Swapping side chains on a minibinder for shikimate kinase

The starting design is a helical minibinder of 70 residues: NNMLEQIIKLFEKNGSDTYEGPVKGFKELAEFAKKQGDEELAKEFESIAKKTKDVDDLREILIFLMQLYQ

Its target is shikimate kinase from a Bacteroidales bacterium: MTISLTGFMGCGKSSTGRALAERLGARFVDLDAEIVARQGRSIPEIFREGGESAFRAAELEALRAVIDEAGAADCDTVLALGGGTLTVPAARDLVFSRTRCVWLRTSLETIRERLGDVDASRPLFADAGKLFAARTPVYAQAPRVVDTDGLGPAEVAAAIESVFMQD

Here is the predicted structure of the unmutated complex.
């Protein structure tokens, strides 16, 4: 079984994913780390050499490989997705058809606190707000959701586990 | 373009695998923004360096910035 975690930057996909994997005795995989490992290049290098389109192609390639390997593995896998992974239609198809995807829903207020400012008029927070609004409909396609505001990684991991026990 | 080149340079220089690398990268990026006359952006980068405690969050902010300045 492969559980995938999606959500906006700052929602805790990797920290929650590690906690969940520990609870389930599963492997933990961070997709951004897999991109680096498989490409042999850092994420900034990928952007320098081919821009966002090269990064998204490398991401899809890593995602397909990780999902295939997880399907052949002897144990369960928890896969933390990148904040933009589900914006690519082919990646979205793989995730929703081949994994049990959970949206880690974090309010924009909590995201802004992690970016270090609650003032929506600052340049980066305004741009982050636009991206948050644009991506929320994509995350909402996930069949399951857990609210993360006010919760630490262990608490969110327990909530995710409870969602699957209700199945 | 000039911001994207600085992001790539500074994060290649400082690394992105440990917490200390990205923190230093964001501090240096704040200095660059200040030299370009963008005091508001410099404050945002300083705040990210000071308040963001998770290396995974710093990495996602880096990816967001590269998307933004591309």
């Amino acid at each position: 079984m492969t559980i995938s975690l999606t959500g906006f930057m700052g929602c805790g996909k990797s920290s929650t994913g590690r906690a969940l994997a520990e609870r389930l005795g599963a492997r933990f995989v961070d997709l951004d780390a897999e991109i680096v490992a498989r490409q042999g290049r850092s994420i900034p290098e990928i952007f320098r050499e081919g821009g966002e389109s090269a990064f998204r192609a490398a991401e899809l390639e890593a995602l397909r490989a990780v999902i295939d390997e997880a399907g052949a593995a002897d144990c369960d896998t928890v896969l933390a997705l990148g904040g933009g992974t589900l914006t690519v239609p082919a990646a979205r198809d793989l995730v929703f058809s081949r994994t049990r995807c959970v949206w880690l829903r974090t309010s924009l207020e909590t995201i802004r606190e992690r970016l270090g400012d609650v003032d929506a008029s600052r340049p980066l927070f305004a741009d982050a707000g636009k991206l948050f609004a644009a991506r929320t409909p994509v995350y909402a396609q996930a069949p399951r959701v857990v609210d993360t505001d006010g919760l630490g990684p262990a608490e969110v991991a327990a909530a995710i586990e409870s969602v699957f026990m209700q199945d | 373009n000039n911001m994207l080149e600085q992001i790539i340079k500074l994060f290649e220089k400082n690394g992105s695998d440990t917490y200390e690398g990205p923190v230093k990268g964001f501090k240096e990026l704040a200095e660059f923004a200040k030299k370009q006359g963008d005091e508001e952006l410099a404050k945002e980068f300083e705040s990210i360096a000071k308040k963001t405690k998770d290396v995974d969050d710093l990495r996602e902010i880096l990816i967001f910035l590269m998307q933004l300045y591309q």

All structures and binding outcomes here are computed, not measured.

The binder's helix 4 supplies most of the interface. Its D56, R59 and E60 pair with target R18, D30 and K13, while its I63, F64 and M66 cover largely nonpolar surface. Helix 3 lies along target G116 to L124, and helix 1 meets target P44 and R48. Below, residues are the binder's unless marked as the target's.

1. S47 hydrogen-bonds to the backbone of target G116, and L68 rests on target D127. True or false: the S47→H, L68→N variant would outperform the starting design? Prediction: False, it would underperform. H47 keeps the bond and adds one to target R122, but N68 only grazes target D127. Lost packing may outweigh the new bond.

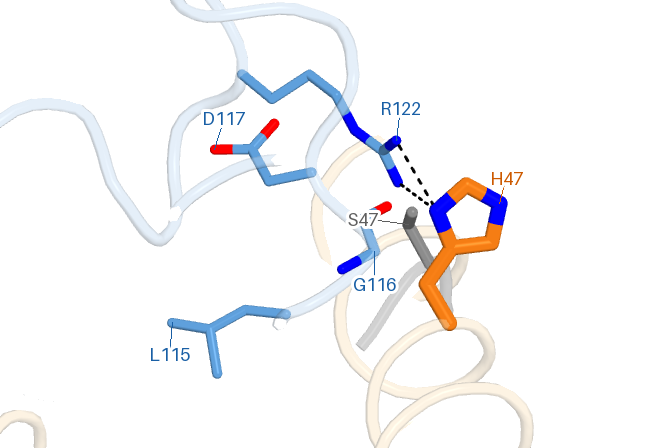
S47→H near target G116 and R122, with the old side chain gray, the new one orange and target residues blue. In every panel, a dashed line is a polar contact in that particular model; the text goes by what most predictions agree on, which may be fewer bonds.

2. R59 forms a salt bridge with target D30, and E60 with target K13. How would R59→N and E60→Y change engagement with the target? Prediction: They weaken it. N59 has no stable contact, and Y60 keeps only the packing against target M9. Losing both charge pairs is the likely cost.

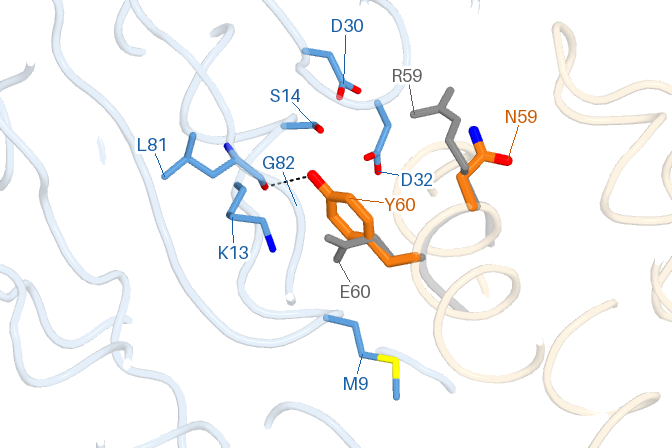
R59→N and E60→Y near target M9, K13 and D30.

3. I8 lies against target P44 and R48, while D56, R59 and E60 make helix 4's salt bridges. Good or bad for binding: I8→V, D56→N, R59→E and E60→I? Prediction: Very bad. No reliable pose emerges. Removing those bridges and placing an acid beside target D30 and D32 plausibly spoils the charge match.

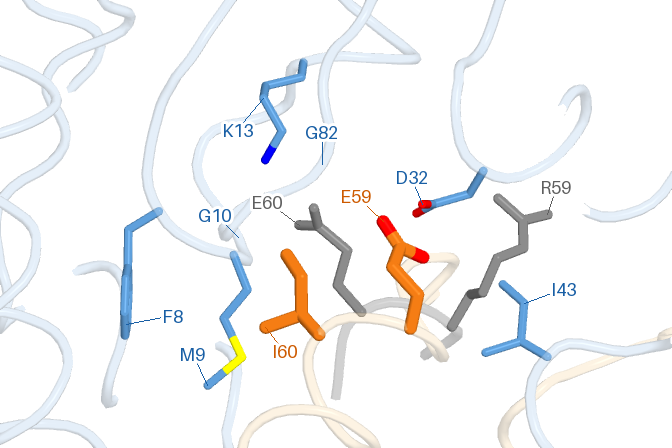
E60→I and R59→E, laid onto the earlier pose, near target K13, D32 and I43.

4. I8 touches target P44 and R48, and L65 touches target L124. What would you expect I8→D and L65→N to do to binding strength, if anything? Prediction: Probably weaken it greatly. The binder cannot be placed with confidence. Both swaps turn hydrophobic contacts polar, which may make them costly to bury.

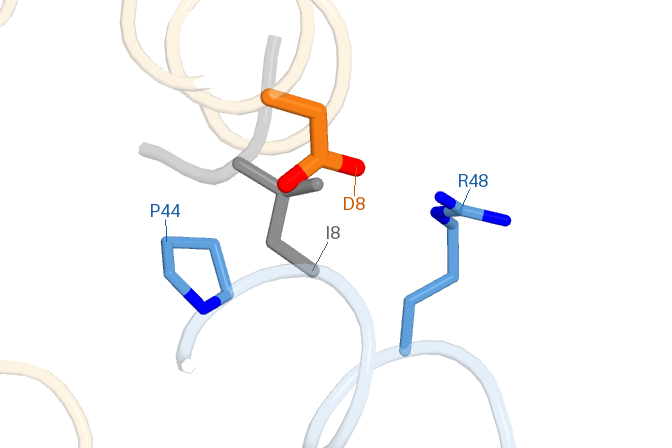
I8→D, laid onto the earlier pose, near target P44 and R48.

5. In helix 3, E44 lies along target R122 to L124, bonding to the latter's backbone, and S47 bonds to target G116. How does the E44→Q, S47→Y variant stack up against the starting design? Prediction: Roughly level. Both hydrogen bonds disappear, but Q44 still touches target L124, and Y47 covers target L115 and G116, perhaps compensating. The start remains the working design.

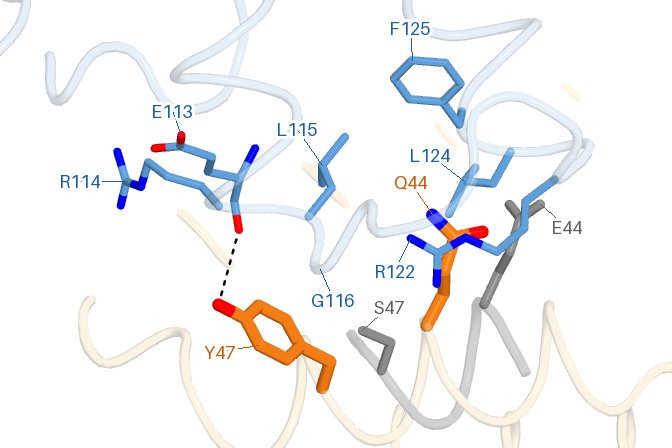
E44→Q and S47→Y near target L115, G116, R122 and L124.

6. Loop residue D17 has no regular partner, and E44 touches target R122 without a salt bridge. True or false: D17→E with E44→D would outperform the working design? Prediction: True. D44 bridges to target R122 and touches target V118, while E17 brushes target V36. K51 also pairs with target D117. The shorter acid may fit this target loop better. Both swaps carry forward.

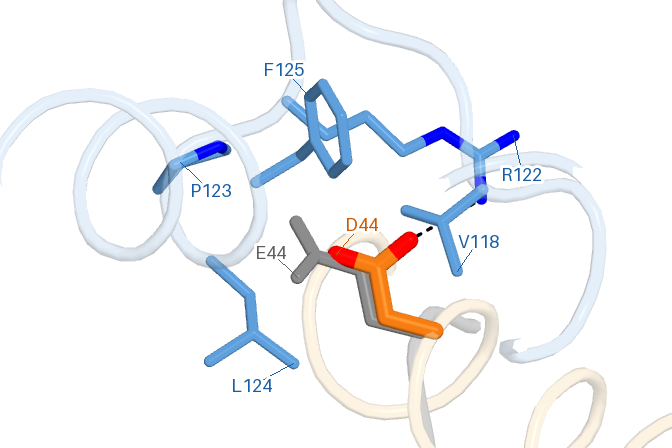
E44→D near target V118, R122 and L124.

7. E60 pairs with target K13 and bonds to the backbone of target G83, while L62 sits on target P44. How would E60→F and L62→T change engagement? Prediction: They weaken it sharply. F60 packs against target F8, M9 and G83, and T62 hardly reaches target P44. Aromatic packing apparently cannot make up for the lost polar bonds and leucine contact.

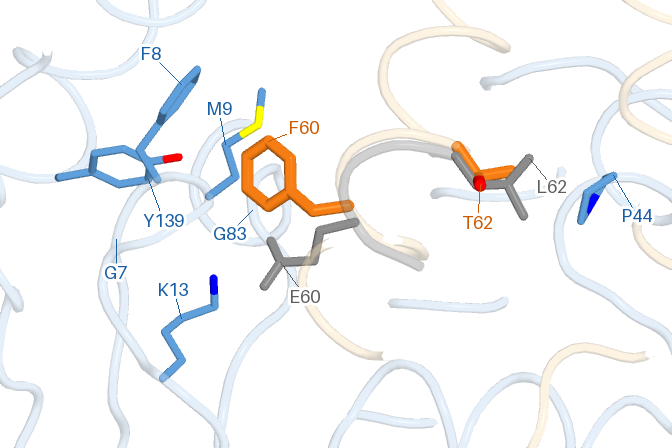
E60→F and L62→T near target M9, K13, P44 and G83.

8. Loop residue D54 skims target S15, and D56 pairs with target R18 but lies near the like charge of target D30. Good or bad for binding: D54→E and D56→E? Prediction: Good. Both glutamates bridge to target R18, and the close approach to target D30 disappears. Extra reach probably helps, and both swaps are kept.

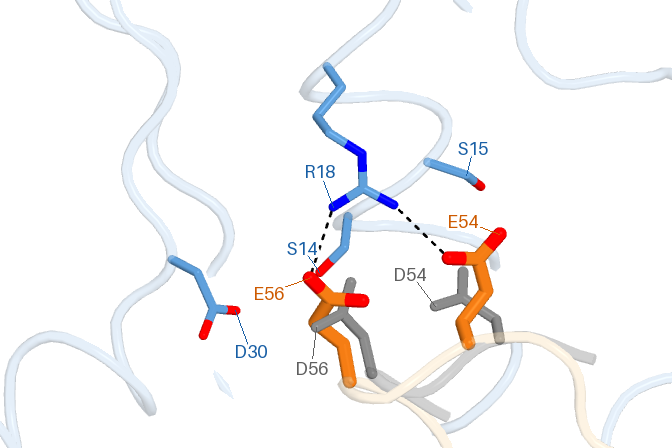
D54→E and D56→E near target S14, S15, R18 and D30.

9. I63 nestles against target I43 and F55, and terminal Q70 hydrogen-bonds to target E52. What would you expect I63→L and Q70→L to do to binding? Prediction: Probably weaken it greatly. L63 loses target F55 and only grazes target I43, while L70 trades its hydrogen bonds for contact with target F47. Isoleucine's shape, glutamine's bonds or both may matter.

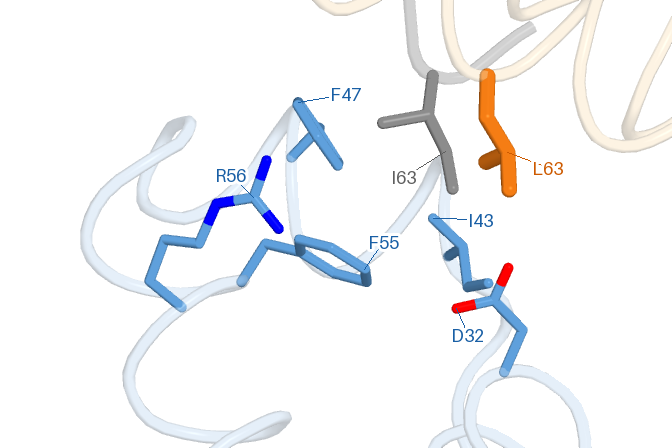
I63→L near target I43, F47 and F55.

10. I8 touches target P44, F47 and R48, and K51 pairs with target D117. I61 meets target L115, and Q67 bonds to target E52 and R135. How does the I8→L, K51→N, I61→L, Q67→I variant compare with the working design? Prediction: Ahead of it. L8 retains target P44 and R48, N51 bonds to the backbone of target G116, L61 adds target M9, and I67 covers target F47. Better nonpolar packing may outweigh the lost polar contacts, though no swap can be singled out. All four carry forward.

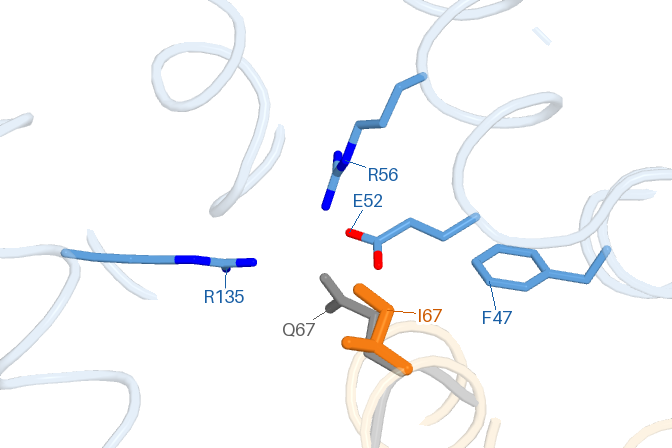
Q67→I near target F47, E52 and R135.

11. K43 leans on target R122, and S47 bonds to target G116. True or false: K43→Q with S47→N would outperform the working design? Prediction: False, it would underperform. Q43 keeps its contact, while N47 touches target G116 and V118 without the backbone bond. That loss may contribute, as may L41 leaving target L124.

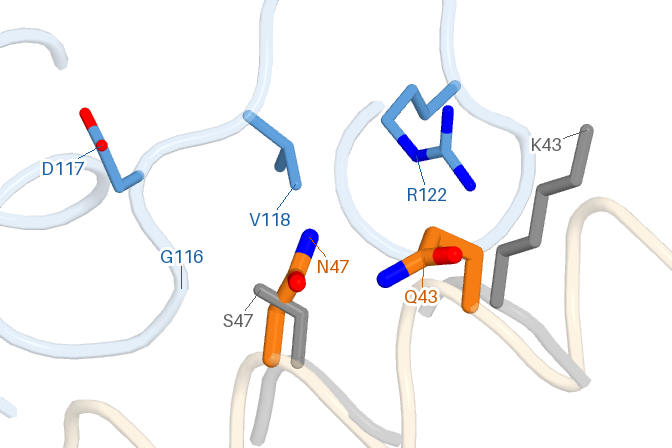
S47→N and K43→Q near target G116, V118 and R122.

12. E17 touches target V36, and F64 sits among target M9, L124, D127, A128 and L131. How would E17→V and F64→D change engagement? Prediction: They weaken it greatly. V17 still meets target V36. D64 bridges to target R135 but keeps only target M9 and L131 from the old patch. A small acid probably suits this mostly hydrophobic surface poorly.

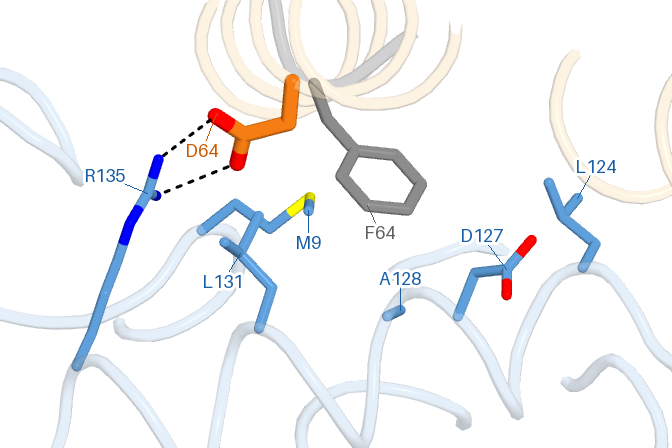
F64→D near target M9, L124, L131 and R135.

13. R59 pairs with target D30 and lies against target D32 and I43, while F64 covers the patch around target M9. Good or bad for binding: R59→K and F64→R? Prediction: Very bad. K59 holds no lasting contact despite its charge. R64 pairs with target D127 but loses most of the ring's packing. Arginine's reach at 59 and nonpolar bulk at 64 may both count.

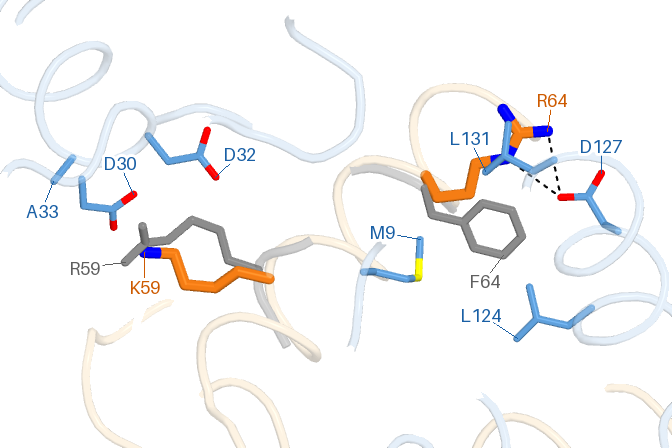
F64→R and R59→K near target M9, D30, D32 and D127.

14. Neither P22 in helix 2 nor V55 in helix 4 consistently touches the target. What would you expect from P22→S and V55→Y, if anything? Prediction: Probably stronger binding. Neither new residue makes a stable contact, so direct interactions do not explain it. Elsewhere, S16 meets target P44 and R59 adds a bridge to target D32, perhaps through a small shift in the binder. Both swaps are kept.

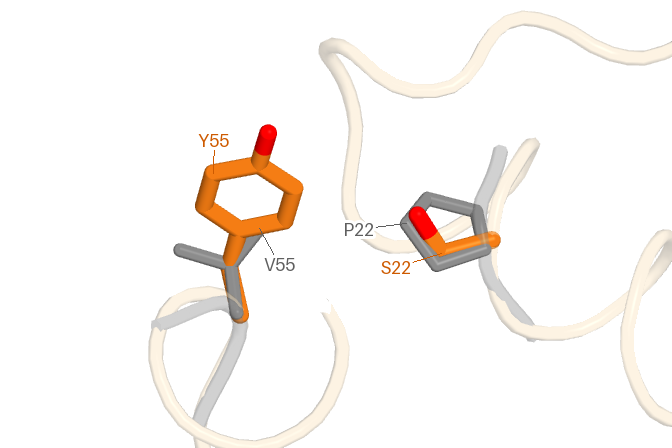
P22→S and V55→Y, with no target residue close enough to draw.

15. L8 rests on target P44 and R48, and I48 lightly touches target L115, G116, V118 and L124. How does the L8→K, I48→H variant stack up against the working design? Prediction: Behind it. K8 leaves target P44 for target F47 and stays beside target R48. H48 bonds to the backbone of target L115, but S47 loses its own bond. That loss, or lysine's charge beside an arginine, could be responsible.

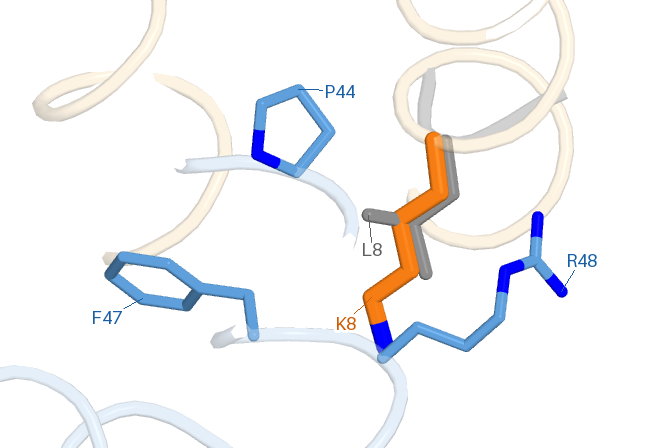
L8→K near target P44, F47 and R48.

16. E17 touches target V36. D44 pairs with target R122, R59 with target D30 and D32, and E60 with target K13. True or false: E17→S, D44→G, R59→G and E60→Y would outperform the working design? Prediction: False, they would fall far short. All those contacts fade or lose their charge pairing, although Y60 packs against target M9, K13, D32 and G82. The missing bridges probably hurt, and glycines may also loosen the helices.

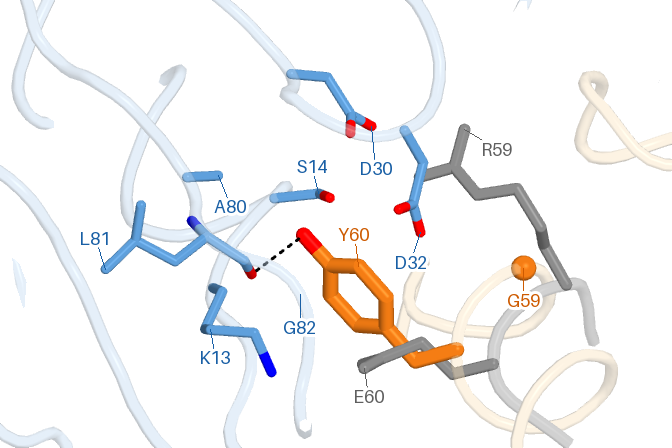
E60→Y and R59→G near target K13, D30 and D32.

17. S47 hydrogen-bonds to target G116, and Q70 to target E52. How would S47→Y and Q70→Y change engagement? Prediction: They weaken it. Y47 lies on target G116 and D117, and Y70 on target G51, with neither bond retained. Since Y47 was tolerated in variant 5, suspicion leans toward position 70, though the backgrounds differ.

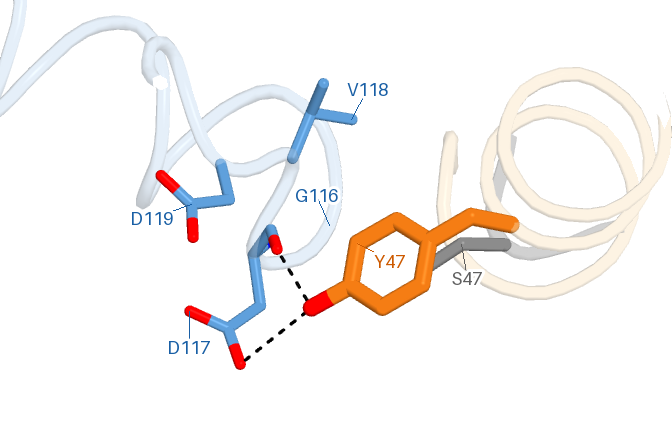
S47→Y near target G116, D117 and V118.

18. S47 and Q70 bond to target G116 and E52, E54 pairs with target R18, and F64 covers the patch around target M9. Good or bad for binding: S47→A, E54→I, F64→K and Q70→Y? Prediction: Very bad. The pose is too uncertain to assign contacts. A charge at 64 again accompanies a large drop, but removing the polar partners could also contribute.

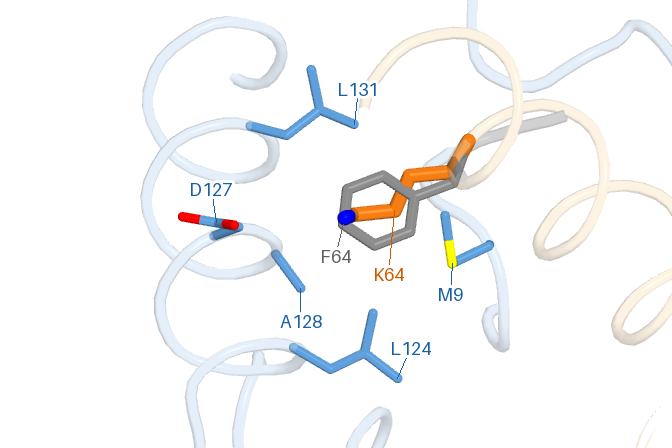
F64→K near target M9, L124, D127 and L131.

19. L65 now only brushes target L124, and I67 sits against target F47 and E52. How does the L65→A, I67→M variant compare with the working design? Prediction: Roughly level. A65 has no stable contact, and M67 keeps both partners. Position 65 apparently has little left to lose, and methionine seems an adequate substitute. Neither swap is adopted.

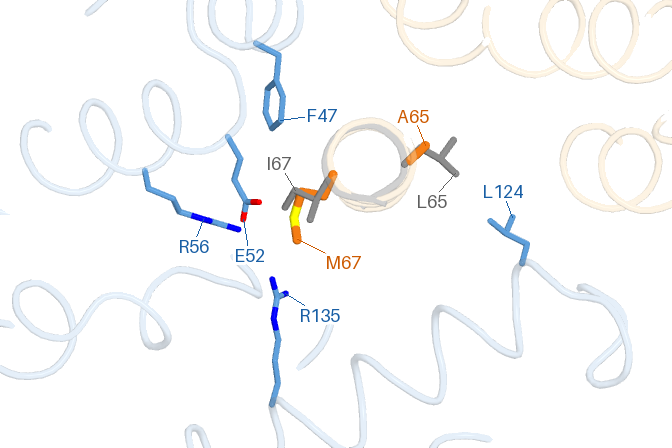
I67→M and L65→A near target F47, E52 and L124.

The best design is variant 14, predicted to bind far better than the start, with a confidently modelled interface. It carries I8→L, D17→E, P22→S, E44→D, K51→N, D54→E, V55→Y, D56→E, I61→L and Q67→I.

Its sequence is: NNMLEQILKLFEKNGSETYEGSVKGFKELAEFAKKQGDEELAKDFESIAKNTKEYEDLRELLIFLMILYQ

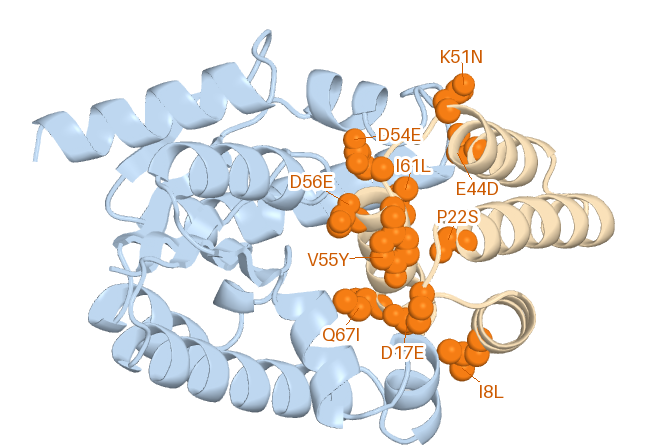
The final complex, with the target pale blue, the binder pale orange and side chains that differ from the start as orange spheres.

For this target, the predictions favor matched charges: glutamates at 54 and 56 for target R18, arginine at 59 for target D30 and D32, glutamate at 60 for target K13, and aspartate at 44 for target R122. They also favor nonpolar packing, with F64 and L61 around target M9, I63 against target I43 and F55, isoleucine or methionine at 67 on target F47, and leucines at 8 and 62 on target P44. Neutral polar side chains suit 47 and 51, beside target G116, and 70, beside target E52.

Because the swaps come in groups, each preference is an inference. The predictions argue most consistently against a charge at 64 or 8, an uncharged bulky residue at 60, and replacing R59, even with lysine.